How does a protein grip a surface that mixes greasy leucines with a crowd of acidic side chains? The leucines favor burial, while the carboxylates resist giving up water unless they get a polar partner in return. That is the problem posed by a patch of helices and loops on bacterial arsenate reductase, the target of the nanobody followed here. Every structure is modeled, and every effect on binding is an estimate that no experiment has tested.

Target sequence: MSNVTIYHNPGCGTSRNTLALIRNAGIDPTIIEYLQTPPSREVLSGLIKHAGLSVRQALREKETLYKELELGKATLTDDQLLDAMEEHPILINRPFVVTPLGVALCRPSELVLDILPEPQQGPFSKEDGEAVIDEQGRRLG

Starting nanobody: QLQLVESGGGLVQAGGSMRLSCAASRNVDYLTMGWHRQAPGKQRELVAKIRKGITDYADSVKGRFTISRDNTKNTVYLQMNSLKVEDTAVYYCAAYNRILKEYYWGQGTQVTVSS

Residues are numbered sequentially along each chain, without an antibody numbering scheme. All mutations are in the nanobody, whose binding loops are CDR1, CDR2 and CDR3. Each mutant is built from and compared with the working design, meaning the best so far.

What does p.Arg26Lys + p.Tyr30Lys do in CDR1? The starting nanobody cannot be placed reliably on the target, so neither original residue has known partners.

Prediction: a loss. The placement stays uncertain, leaving no contacts to explain the result, and the starting sequence remains the working design.

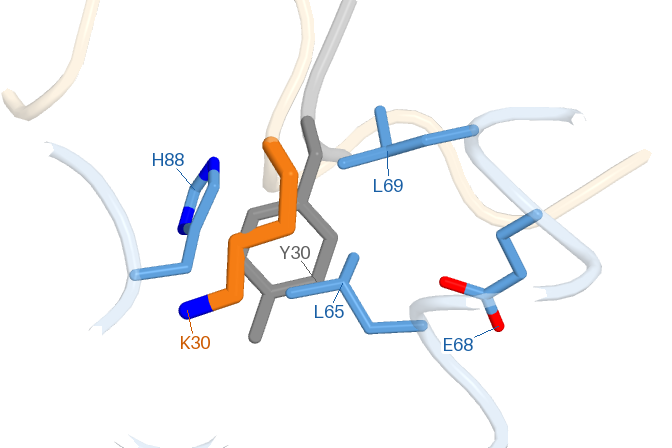
The p.Tyr30Lys site, with the old side chain in gray, the new one in orange, and target Leu65, Glu68, Leu69 and His88 in blue. Dashes in these pictures mark polar contacts in a single prediction; only those that persist from model to model count as bonds in the text.

How does p.Arg51Thr fare? It replaces a long, positive CDR2 side chain, whose partners are likewise unknown, with a short, neutral one.

Prediction: essentially no change. Thr51 finds no consistent partner on the target, and Arg51 stays.

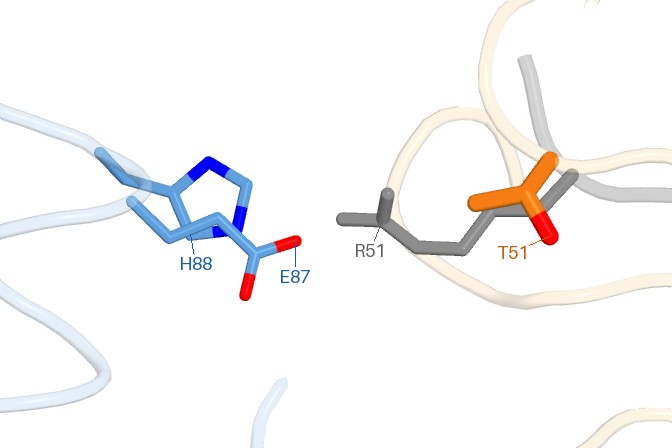
The p.Arg51Thr site with target Glu87 and His88.

What about p.Arg26Tyr + p.Tyr30Thr + p.Arg51Asn + p.Lys52Thr? These remove three positive charges from CDR1 and CDR2, where contacts are still undefined.

Prediction: the set brings a loss and is dropped. No dependable binding geometry emerges. Shedding positive charge may be unhelpful against an acidic patch, but no single mutation can be blamed.

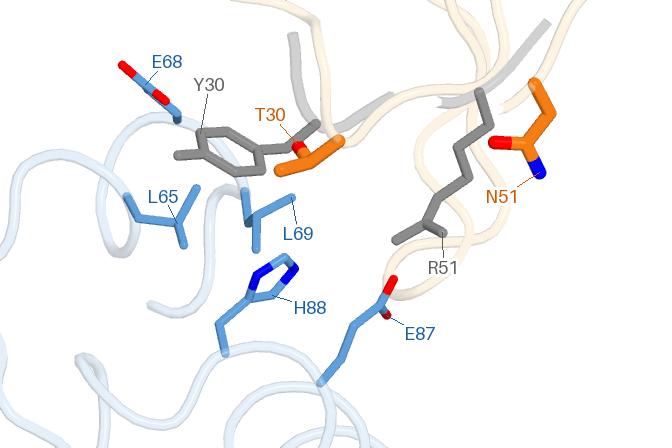
Mutations p.Tyr30Thr + p.Arg51Asn with target Leu65, Glu68, Leu69, Glu87 and His88.

How does CDR3 respond to p.Asn97Ile? A polar amide with no assignable partner becomes a branched hydrocarbon.

Prediction: a loss, so Asn97 remains. The complex is too uncertain to show why.

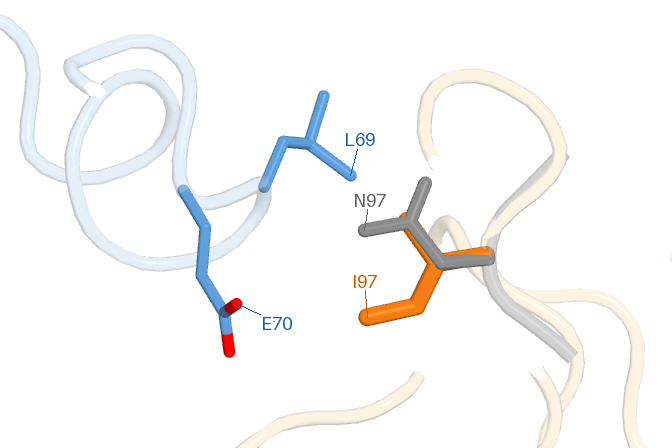
The p.Asn97Ile site with target Leu69 and Glu70.

What happens with p.Leu100Val? This shortens a hydrophobic CDR3 residue whose contacts are also unresolved.

Prediction: a gain, and Val100 enters the working design. The nanobody now takes a definite position, with Val100 resting against target Glu70, Lys73 and Leu76. The smaller side chain probably fits this target loop more easily, where even charged residues offer hydrocarbon stems to lean on.

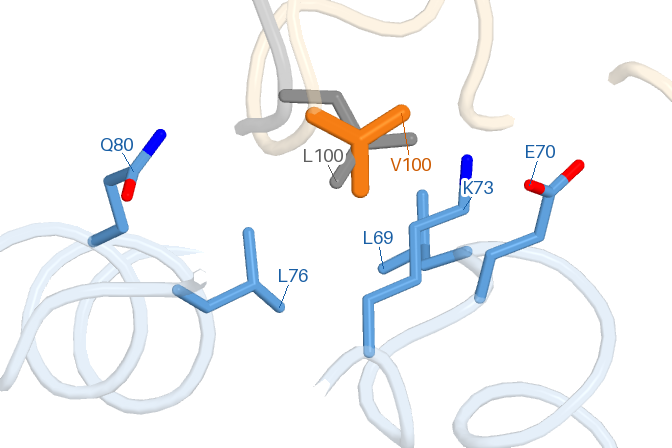
The p.Leu100Val site with target Leu69, Glu70, Lys73, Leu76 and Gln80.

Where does p.Asn97Val + p.Val100Phe lead? Asn97 hydrogen-bonds to the backbone of target Leu69, while Val100 sits against target Glu70, Lys73 and Leu76.

Prediction: a large loss rules this mutant out. It no longer docks convincingly. Valine's side chain cannot supply the hydrogen bond, and phenylalanine may crowd the target loop, though the two effects cannot be separated.

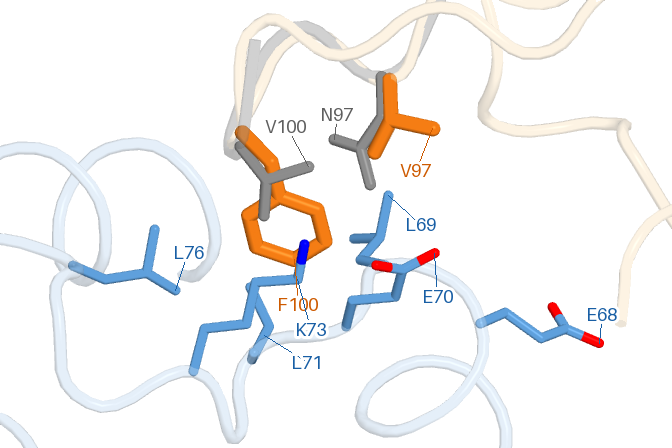
Mutant p.Asn97Val + p.Val100Phe, overlaid on the earlier design's pose, with target Glu68, Leu69, Glu70, Leu71, Lys73 and Leu76.

What comes of p.Ile99Phe + p.Lys101Arg in CDR3? Ile99 lies against target Gln80, Asp83 and Ala84, with a backbone hydrogen bond to Gln80, which Lys101 only grazes.

Prediction: the pair yields a gain, and both are carried forward. Phe99 keeps the backbone bond and covers target Leu69, Asp83, Ala84, Glu87 and His88, while Arg101 settles against Gln80. In CDR1, Arg26 adds a salt bridge to target Glu70, and Asn27 meets target Glu68. The ring's broad reach plausibly helps, but either mutation could contribute.

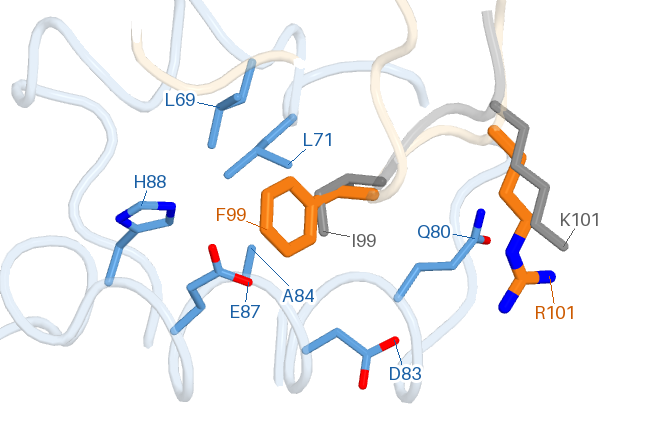
Mutations p.Ile99Phe + p.Lys101Arg with target Leu69, Leu71, Gln80, Asp83, Ala84, Glu87 and His88.

What is the effect of p.Arg51Tyr + p.Lys52Arg? Both original CDR2 residues form salt bridges with target Glu87.

Prediction: about even, leaving the working design as it is. Tyr51 lies against Glu87 and hydrogen-bonds to it, while Arg52 merely brushes target Glu87 and His88. The tyrosine's contacts may offset the missing salt bridges.

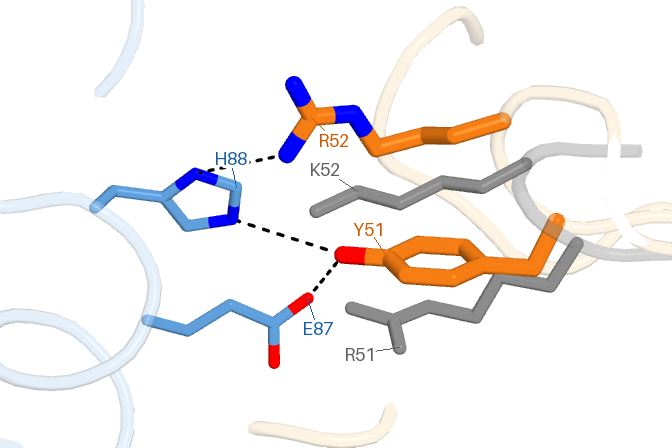
Mutations p.Arg51Tyr + p.Lys52Arg with target Glu87 and His88.

How does p.Tyr104Arg compare? This CDR3 tyrosine hydrogen-bonds to target Glu70.

Prediction: no appreciable change, and Tyr104 stays. Arg104 makes a salt bridge with Glu70 but also approaches the target's positive Lys73, so attraction and repulsion may cancel.

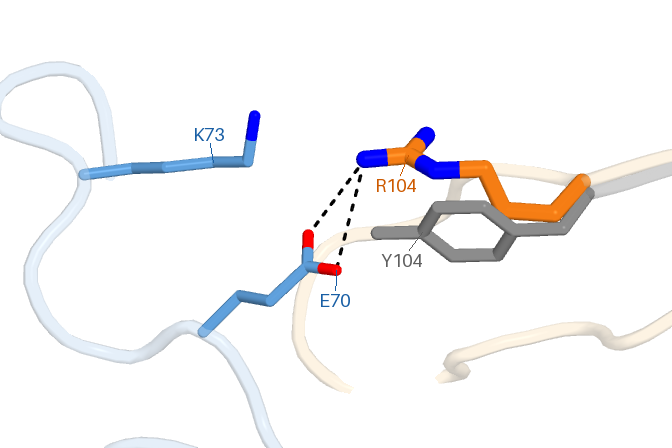
The p.Tyr104Arg site with target Glu70 and Lys73.

What follows from p.Tyr30Asn + p.Phe99Val? Tyr30 rests on target Leu65 and His88, and Phe99 spans target Leu69 and the stretch from Asp83 to His88.

Prediction: the loss is large, and both rings are retained. The mutant has no reliable placement. Smaller side chains presumably bury less surface, although the share due to each is unknown.

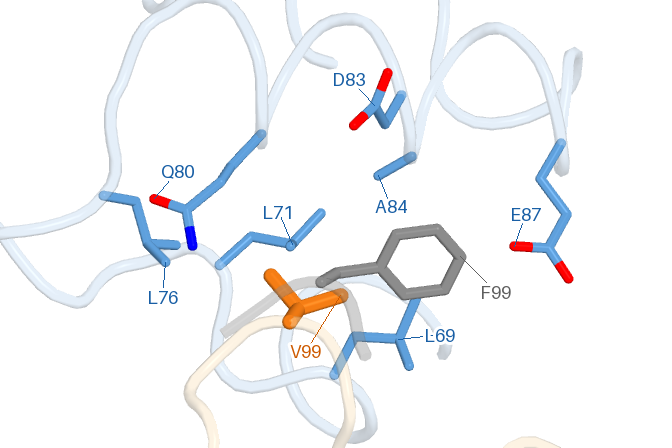
The p.Phe99Val site with target Leu69, Leu71, Leu76, Gln80, Asp83, Ala84 and Glu87.

What if CDR3 takes p.Arg98Lys + p.Phe99Ile + p.Val100Leu + p.Arg101Lys? Arg98 forms a salt bridge with target Glu87, Phe99 covers its broad patch, Val100 touches target Lys73 and Leu76, and Arg101 leans on target Gln80.

Prediction: a large loss, and none is kept. Lys98 preserves the salt bridge, but Lys101 has no stable partner. Ile99 keeps the backbone bond and meets target Leu71, Gln80, Asp83 and Ala84, missing Leu69, Glu87 and His88. Leu100 adds target Glu70. With charge conserved throughout, shape is the likelier cause.

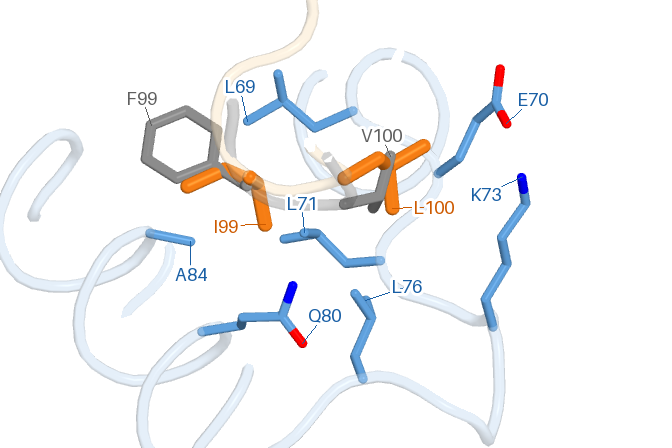
Mutations p.Phe99Ile + p.Val100Leu with target Leu69, Glu70, Leu71, Lys73, Leu76, Gln80 and Ala84.

What does p.Val100Leu do alone? Valine's partners here are target Lys73 and Leu76.

Prediction: this reversal gives a loss, so valine stays. Leu100 touches both partners plus target Glu70, a reminder that touching more need not mean fitting better. As in the earlier swap, the position seems to prefer a compact side chain.

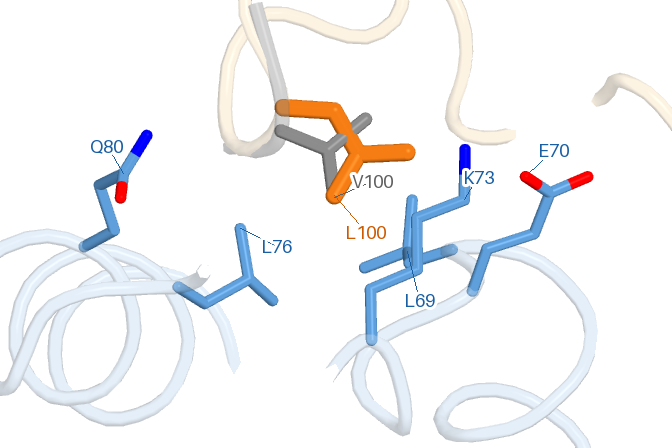
The p.Val100Leu site with target Leu69, Glu70, Lys73, Leu76 and Gln80.

How does p.Tyr30Arg + p.Lys52Asn + p.Phe99Pro + p.Tyr104Val play out? Tyr30 contacts target Leu65 and His88, Lys52 pairs with target Glu87, Phe99 covers the surface around target Ala84, and Tyr104 bonds to target Glu70.

Prediction: a large loss, and the mutant is discarded. Its position on the target becomes uncertain. Proline lacks both an aromatic ring and a backbone NH, which might matter at 99, but all three loops change at once.

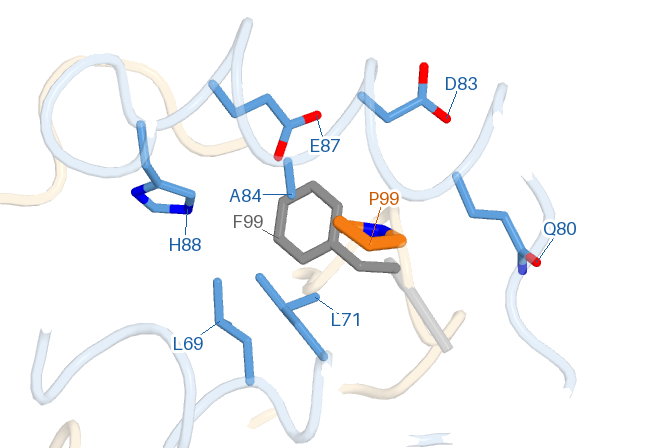
The p.Phe99Pro site with target Leu69, Leu71, Gln80, Asp83, Ala84, Glu87 and His88.

What about just p.Phe99Ile + p.Val100Leu? Phe99 reaches from target Leu69 across to His88, and Val100 touches target Lys73 and Leu76.

Prediction: the pair incurs a large loss and is set aside. Leu100 again adds target Glu70, and Ile99 again gives up target Leu69, Glu87 and His88 for Leu71 and Gln80. Because p.Val100Leu alone costs less, the difference points to the phenylalanine ring.

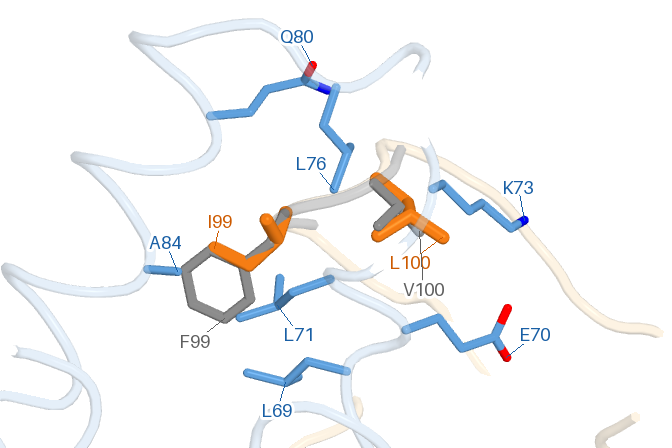
Mutations p.Phe99Ile + p.Val100Leu with target Leu69, Glu70, Leu71, Lys73, Leu76, Gln80 and Ala84.

What results from p.Asp29Ala + p.Leu31Tyr + p.Arg51Tyr + p.Lys52Arg? In CDR1, Asp29 has no regular partner and Leu31 just skims target Leu69. Arg51 and Lys52 both pair with target Glu87.

Prediction: a gain takes all four into the working design. Tyr31 hydrogen-bonds to the backbone of target Glu68, while Ala29 makes no lasting contact. Target Glu87 receives a hydrogen bond from Tyr51 and a salt bridge from Arg52. Since the CDR2 pair alone makes little difference, the CDR1 mutations probably matter, independently or together with it.

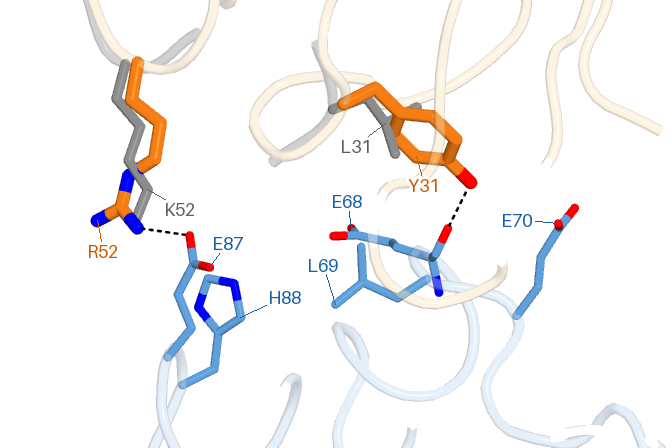
Mutations p.Leu31Tyr + p.Lys52Arg with target Glu68, Leu69, Glu70, Glu87 and His88.

How does the design respond to p.Tyr31Ala? The residue bonded to the backbone of target Glu68 now gets a methyl side chain.

Prediction: a large loss keeps Tyr31 in place. Ala31 makes no sustained contact, Tyr30 shifts from target Leu65 and His88 to Leu69, and Val100 leaves target Lys73. Tyr31 thus appears to steady the interface well beyond its own bond.

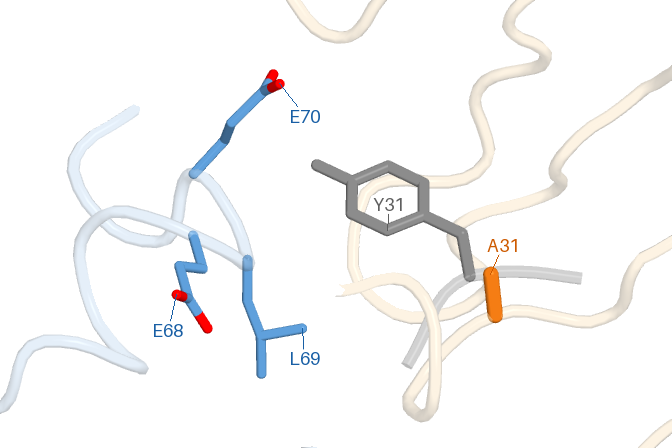
The p.Tyr31Ala site with target Glu68, Leu69 and Glu70.

What does p.Thr32Asp bring? It puts a negative charge at a CDR1 position with no persistent target contact.

Prediction: a gain, and the mutation is kept. Asp32 has no persistent target partner either, so the contacts do not explain it.

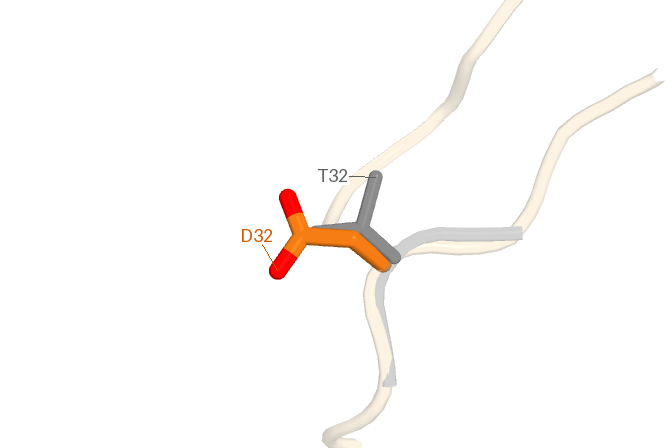
The p.Thr32Asp site, with no target residue near enough to draw.

This mutant is the best design overall, with a large predicted gain over the start and a confidently modeled interface. It carries p.Asp29Ala + p.Leu31Tyr + p.Thr32Asp + p.Arg51Tyr + p.Lys52Arg + p.Ile99Phe + p.Leu100Val + p.Lys101Arg.

Final nanobody: QLQLVESGGGLVQAGGSMRLSCAASRNVAYYDMGWHRQAPGKQRELVAKIYRGITDYADSVKGRFTISRDNTKNTVYLQMNSLKVEDTAVYYCAAYNRFVREYYWGQGTQVTVSS

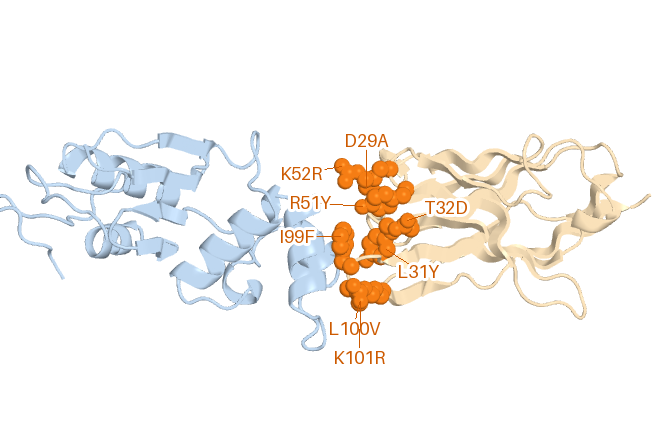
The final complex, with the target pale blue, the nanobody pale orange, and side chains that differ from the start as orange spheres.

For this target, the predictions favor a closely fitted CDR3. That means a broad aromatic ring at 99, spanning target Leu69 and the surface around Ala84, beside a compact valine at 100 against target Lys73 and Leu76. In CDR1 they favor Tyr31, bonded to the backbone of target Glu68, with Tyr30 resting on target Leu65 and His88. Asn97 supplies another backbone bond, to target Leu69.

Around these, the favored design gives the target's polar groups partners: Arg26 and Tyr104 for target Glu70, Asn27 for target Glu68, Tyr51 and Arg52 for target Glu87, and Arg101 for target Gln80. Positions 51 and 104 appear to accept either tyrosine or arginine.

The predictions argue against smaller aliphatic residues at 99, extra bulk at 100, alanine at 31 and hydrophobic replacements at 97. They also give no reason to add positive charge simply because the site is acidic: arginine at 104 brings no predicted gain, while aspartate at 32 does.